# Side-chain swaps in a minibinder against a lytic transglycosylase

This site on a lytic transglycosylase from Erythrobacteraceae mixes aliphatic and aromatic side chains with polar and charged ones on a mostly helical surface. A binder has to cover the nonpolar parts while compensating any polar group that it takes away from water.

Target sequence: MPITLSTALAALLLAPSAVPPEDAPAPITDLAQLPITEATAPRCAIAFAIVSQWQQEGDPRGQGWPDMQTGGAREFFVQAMAALMDAQRLDRSALLGVVARESERLQADGDDRIGAMMPACLSIKQAAGL

Starting minibinder, 86 residues: NAASMSIDEIVDFILDRAEELLKDNPELKAKMRKELRRKLRRKAAASGSKRPSKMEILEAVLEVAEESGLDGEEALEILAMALFAL

Nothing here is measured: all structures and outcomes are computed predictions.

At the start, binder helix 4 lies against target R92, L96 and A100, while helix 5 runs from target M85 past F77 toward F48 and S52. Each variant is built from, and compared with, the best design so far, called the template.

## L62Q/L76H

L62Q/L76H is predicted to destabilize the complex severely. In the template, binder L62 rests against target R92 and L96, and binder L76 sits among target V78, M81, A82 and M85. The variant cannot be placed reliably, so its contacts are unknown. Both swaps bring polar groups to largely nonpolar surfaces, where shedding water is probably costly.

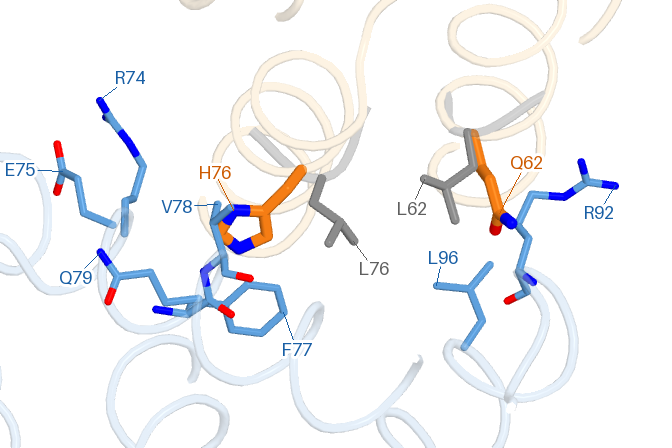
L62Q/L76H laid onto the template's pose, with old side chains gray, new ones orange and target residues, including V78, R92 and L96, blue. Only one of the repeated predictions is pictured each time, with dashes for its possible hydrogen bonds; the text counts only contacts that most of the models share.

## L62M/L76E/L86V

With L62M/L76E/L86V, predicted affinity worsens sharply, and no dependable binding geometry emerges. Methionine keeps binder position 62 nonpolar, and the binder's terminal L86 only grazes target Q53 to begin with. The likeliest cause is therefore the glutamate, which would bring a charge to the patch around target M81 and M85, though that swap is not isolated.

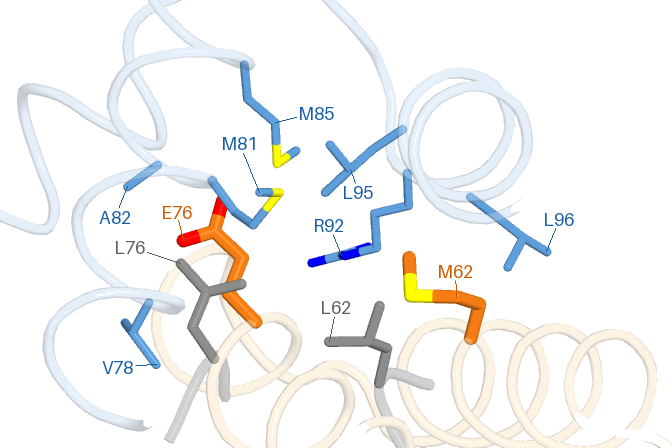
L76E and L62M with target V78, M81, M85, R92 and L96.

## E63D/L79Q

For E63D/L79Q, the computed binding verdict is strongly unfavorable. Shortening binder E63 removes its contact with target R92. Binder L79 lies against target L96, whereas glutamine only brushes target L95 and L96, and binder L76 also loses target V78. An amide seems a poor replacement for leucine beside these hydrocarbon side chains.

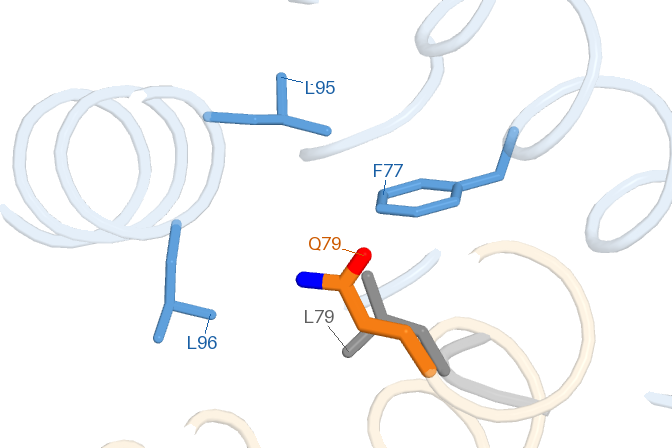
L79Q with target F77, L95 and L96.

## E63R/E66R/A80G

If tested, E63R/E66R/A80G is expected to come out far behind the template. Binder position 63 loses target R92, and position 66 trades its salt bridge to that arginine for simple packing, plausibly with charge repulsion. In helix 5, glycine removes the methyl group resting on target F77 and may also loosen the helix.

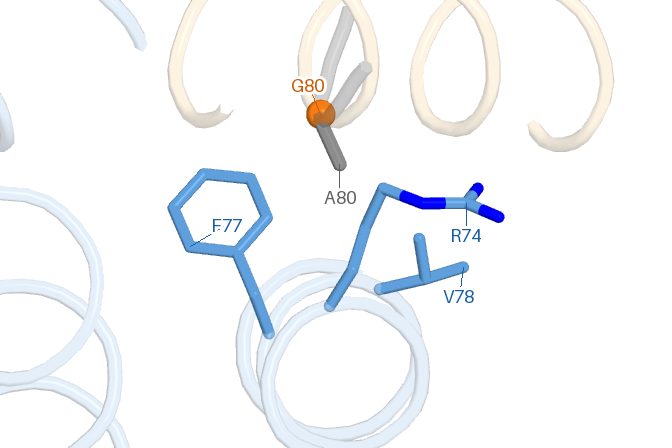
A80G with target R74, F77 and V78.

## E63N/F84Y

In the E63N/F84Y variant, modelled binding is weaker than in the template. Binder F84 occupies a pocket lined by target F48, A49, S52, M68, A73, R74 and F77. Tyrosine keeps these contacts and adds hydrogen bonds to the backbone of target A45 and A73, while binder N63 loses target R92. The new bonds may not repay burial of the hydroxyl, or the loss in helix 4 may outweigh them.

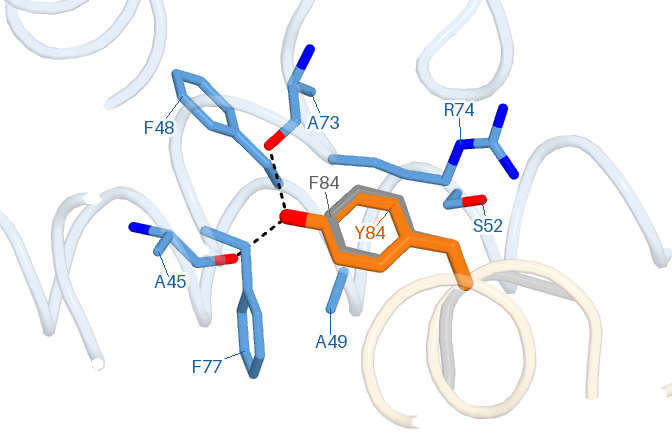
F84Y with target A45, F48, S52, A73 and F77.

## E66L/E73R/L83T

Introducing E66L/E73R/L83T is predicted to lower binding greatly. Binder R73 gains a salt bridge to target E75, but binder L66 cannot keep the one to target R92. The small, polar threonine at binder position 83 retains target F77 while losing target A49 and a backbone hydrogen bond to target Q53. Binder E77 and M81 lose their packing too, suggesting that helix 5 sits less snugly.

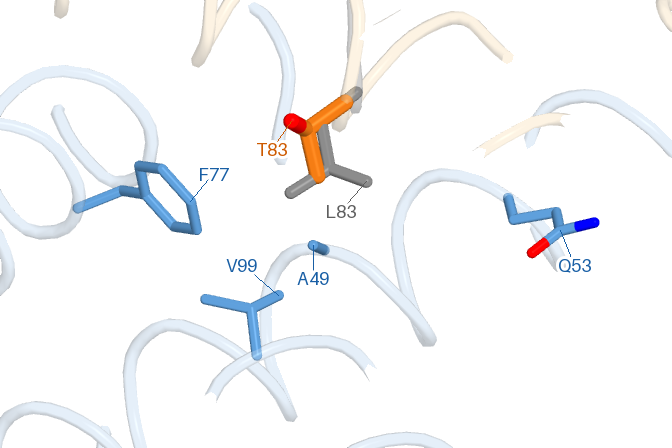
L83T with target A49, Q53, F77 and V99.

## L58I/E73L/A80S

L58I/E73L/A80S strongly destabilizes the modelled complex, leaving the binder's placement uncertain. In the template, binder L58 meets target L96, binder A80 meets target F77, and binder E73 hardly reaches target V78. Beta-branching in helix 4 or a hydroxyl against the aromatic ring could be responsible, but there are no new contacts to settle it.

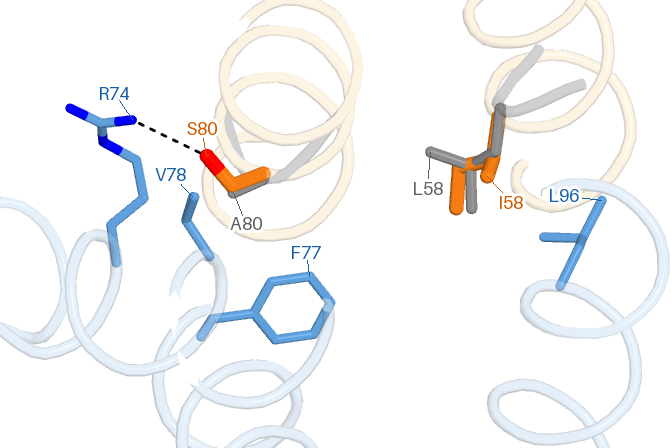
A80S and L58I with target R74, F77, V78 and L96.

## A46S/M55T/E73S

With A46S/M55T/E73S, predicted affinity worsens. Binder M55 spans target L96 and A100, and the shorter threonine holds neither. Binder position 46, in helix 3, has no lasting contact before or after, and position 73 gives up only a glancing one. Lost methionine packing is the simplest reading.

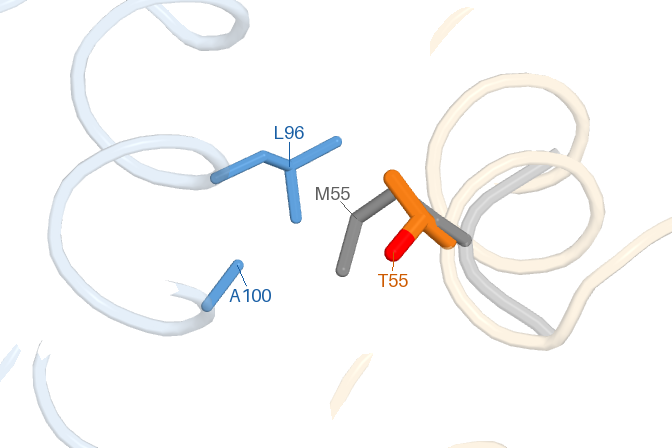
M55T with target L96 and A100.

## R17D/E66D/F84H

For R17D/E66D/F84H, the predicted verdict on binding is very unfavorable, and the variant finds no convincing position on the target. Histidine offers a smaller, more polar ring to the pocket beside target F48, and aspartate shortens the binder's reach toward target R92. Binder R17, in helix 1, makes no stable target contact, so any effect there may be indirect.

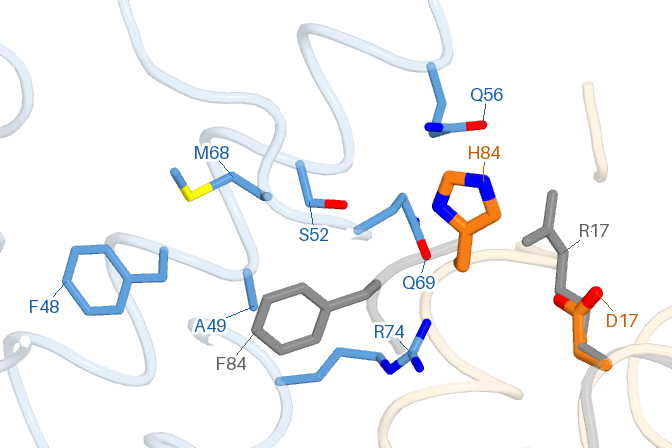
F84H and R17D laid onto the template's pose, with target F48, S52, M68 and R74.

## E59D/E66L/L76Q

E59D/E66L/L76Q is expected to fall far behind the template. The swaps shorten a binder residue lying on target L96, remove the charge paired with target R92, and put an amide at binder position 76. No trustworthy arrangement results, as with histidine and glutamate there. This suggests that the patch around target M81 rejects polar groups, although other swaps accompany each case.

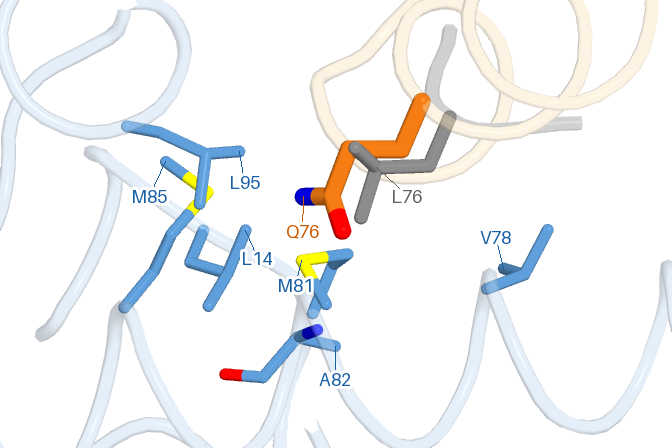
L76Q with target V78, M81, A82, M85 and L95.

## G72R/A85S

In the G72R/A85S variant, predicted binding is stronger than in the template. Binder G72 has no lasting target contact, whereas arginine lies across target A82 and M85 and forms a salt bridge with target D86. At the other end of helix 5, serine turns a faint contact with target Q69 into a hydrogen bond. Either end could supply the gain, and this variant becomes the template.

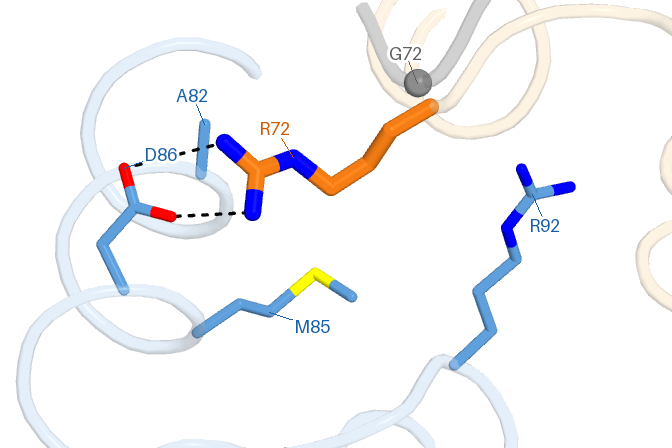
G72R with target A82, M85, D86 and R92.

## L62M/A65S/E73R

Introducing L62M/A65S/E73R is predicted to raise binding. Binder M62 keeps target R92 but releases target L96, and binder S65 hydrogen-bonds to that arginine, which alanine scarcely reaches. Binder R73 packs against target V78 and pairs with target E75, replacing a like charge with an opposite one.

All three swaps carry forward. L62M and E73R each appear above in a much poorer variant, so a combined result cannot be read as a verdict on every swap in it.

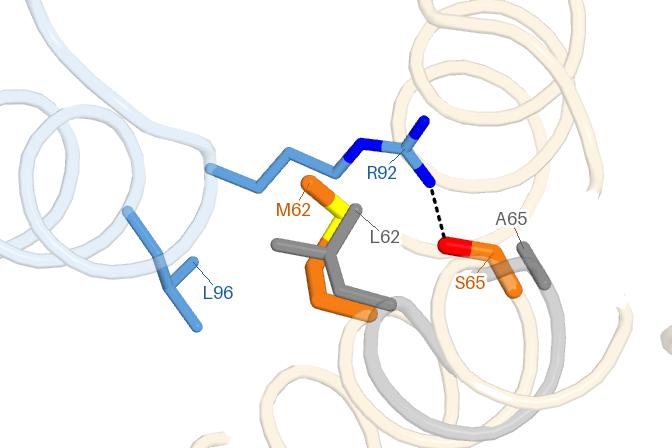
L62M and A65S with target R92 and L96.

## E59Q/S65T

E59Q/S65T leaves the predicted stability of the complex essentially unchanged. Binder Q59 lies on target L96 just as glutamate does, suggesting that this contact needs no charge. Threonine keeps the hydrogen bond to target R92 and adds one through the backbone, with no evident net benefit. The template stays.

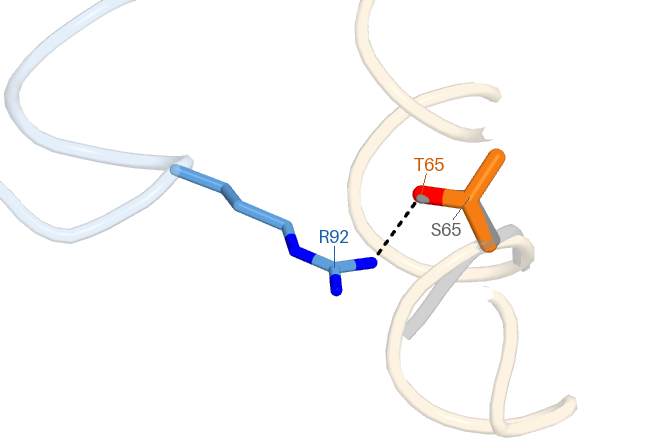
S65T with target R92.

## R72I/M81I

With R72I/M81I, computed affinity improves. Binder I72 gives up target A82 and the salt bridge to target D86, settling against target M85 and R92. Binder position 81 only skims target R74 either way, and binder L83 loses its backbone hydrogen bond to target Q53. Compact nonpolar packing may be worth more here than an ion pair, but the contacts alone do not explain the gain. Both swaps enter the template.

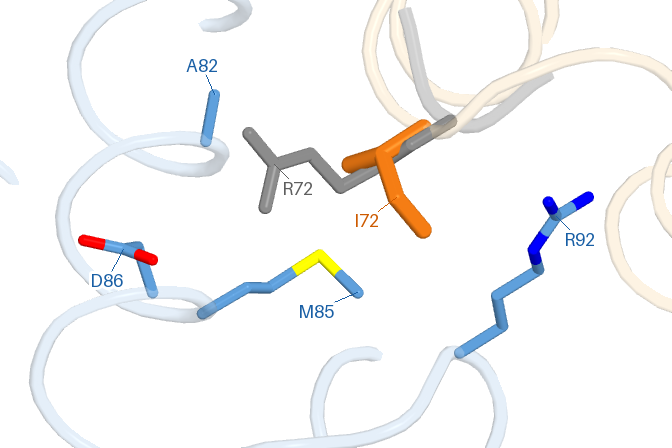
R72I with target A82, M85, D86 and R92.

## L76M/L79Y

For L76M/L79Y, the modelled binding verdict is strongly unfavorable. Binder M76 exchanges target A82 for L95, and binder Y79 reaches target L96 as well as F77. Meanwhile, binder M55, L58 and E59 all lose target L96. The bulky tyrosine may wedge helix 4 away from that leucine, gaining contact at its neighbors' expense.

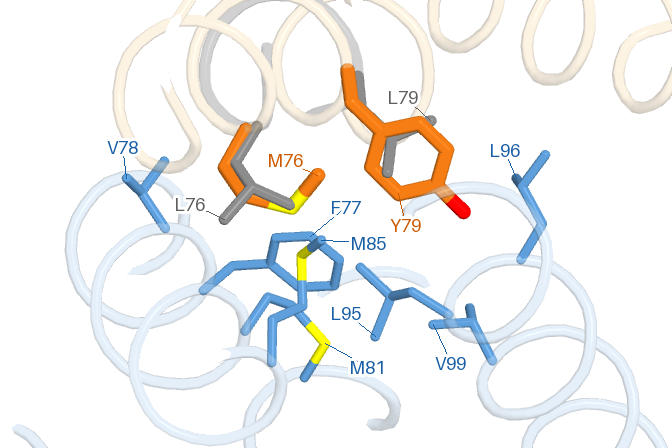
L76M/L79Y with target F77, M81, L95 and L96.

## E77V/F84D/S85Y

If tested, E77V/F84D/S85Y is expected to trail the template by a wide margin. Binder D84 hydrogen-bonds to target S52 but loses all the packing of the phenyl ring, probably the main cost. Binder Y85 forfeits the hydrogen bonds to target Q56 and Q69. Valine removes a negative charge near target E75, yet keeps only slight contact with target R74 and V78.

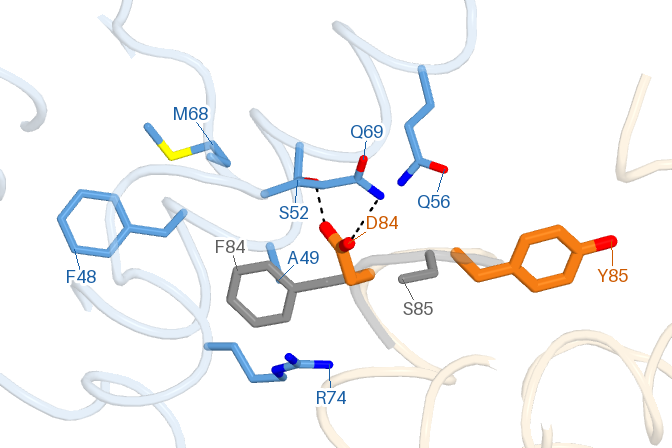
F84D and S85Y with target F48, S52, Q56 and Q69.

## E66K/L83F

In the E66K/L83F variant, predicted binding is about as strong as in the template. Binder F83 keeps target A49 and F77 and extends to target I46, Q53 and V99. Binder K66 still lies against target R92, now as a like charge, while binder M55 loses target L96 and binder A75 loses target R92. Gains and losses may cancel, and neither swap is kept.

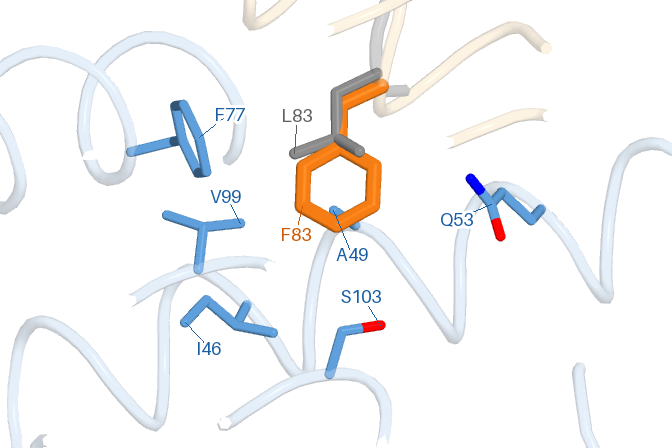
L83F with target I46, A49, Q53, F77 and V99.

## R73N/L76F/F84Y

Introducing R73N/L76F/F84Y is predicted to lower binding steeply. Asparagine drops the salt bridge to target E75. Binder F76 adds target L95 to leucine's contacts, and binder Y84 again bonds to the backbone of target A45 and A73, this time losing target M68. Binder S65 and A75 each lose an interaction with target R92, so the larger side chains may shift how the binder sits.

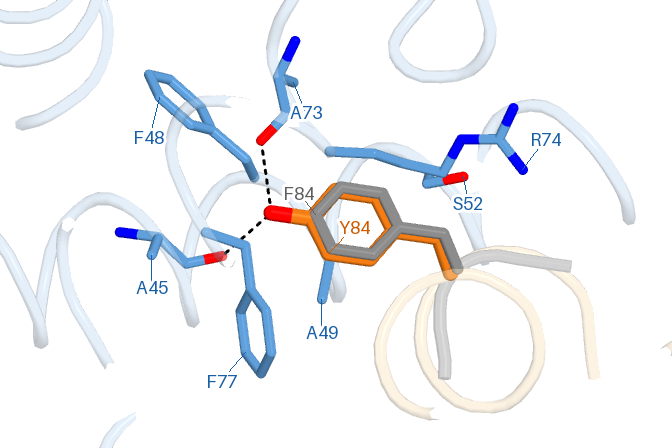
F84Y with target A45, F48, A49, A73 and F77.

## The final design: L62M/A65S/G72I/E73R/M81I/A85S

The best design overall is the R72I/M81I variant, which inherits A85S and L62M/A65S/E73R. It is predicted to bind far better than the starting design, and its interface is modelled with confidence.

Final sequence: NAASMSIDEIVDFILDRAEELLKDNPELKAKMRKELRRKLRRKAAASGSKRPSKMEILEAVMEVSEESGLDIREALEILAIALFSL

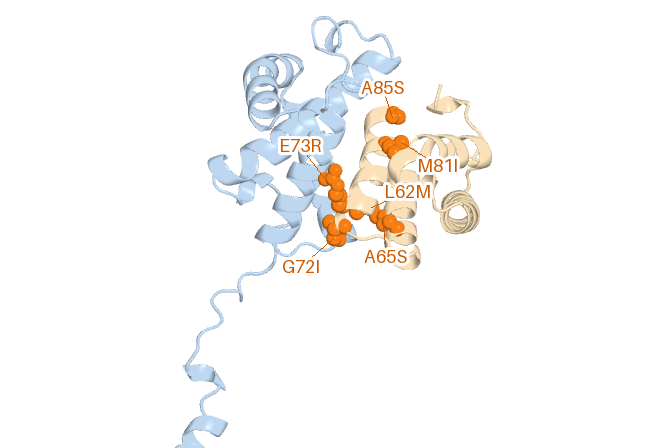
The whole final complex, with the target pale blue, the binder pale orange and side chains that differ from the start as orange spheres.

## What the predictions favor

The predictions favor a nonpolar core on binder helix 5: F84 in the pocket by target F48, L76 on the patch around target M81, and binder L79, A80 and L83 against target F77. On helix 4, binder M55, L58 and E59 cover target L96. Variants with phenylalanine at binder position 83 or glutamine at 59 are tolerated.

Around this core, they favor isoleucine at binder position 72 against target M85, arginine at 73 opposite target E75, methionine at 62 and a small hydroxyl side chain at 65 beside target R92, and serine at 85 toward target Q69. Every variant combines swaps, so these preferences are inferences.

The changes to avoid, by the same predictions, are polar or charged replacements at binder positions 55, 76, 79, 83 and 84, and glycine or serine at 80. Methionine or phenylalanine at 76 and tyrosine at 79 or 84 also appear only in poorer variants, even though each makes new contacts with the target.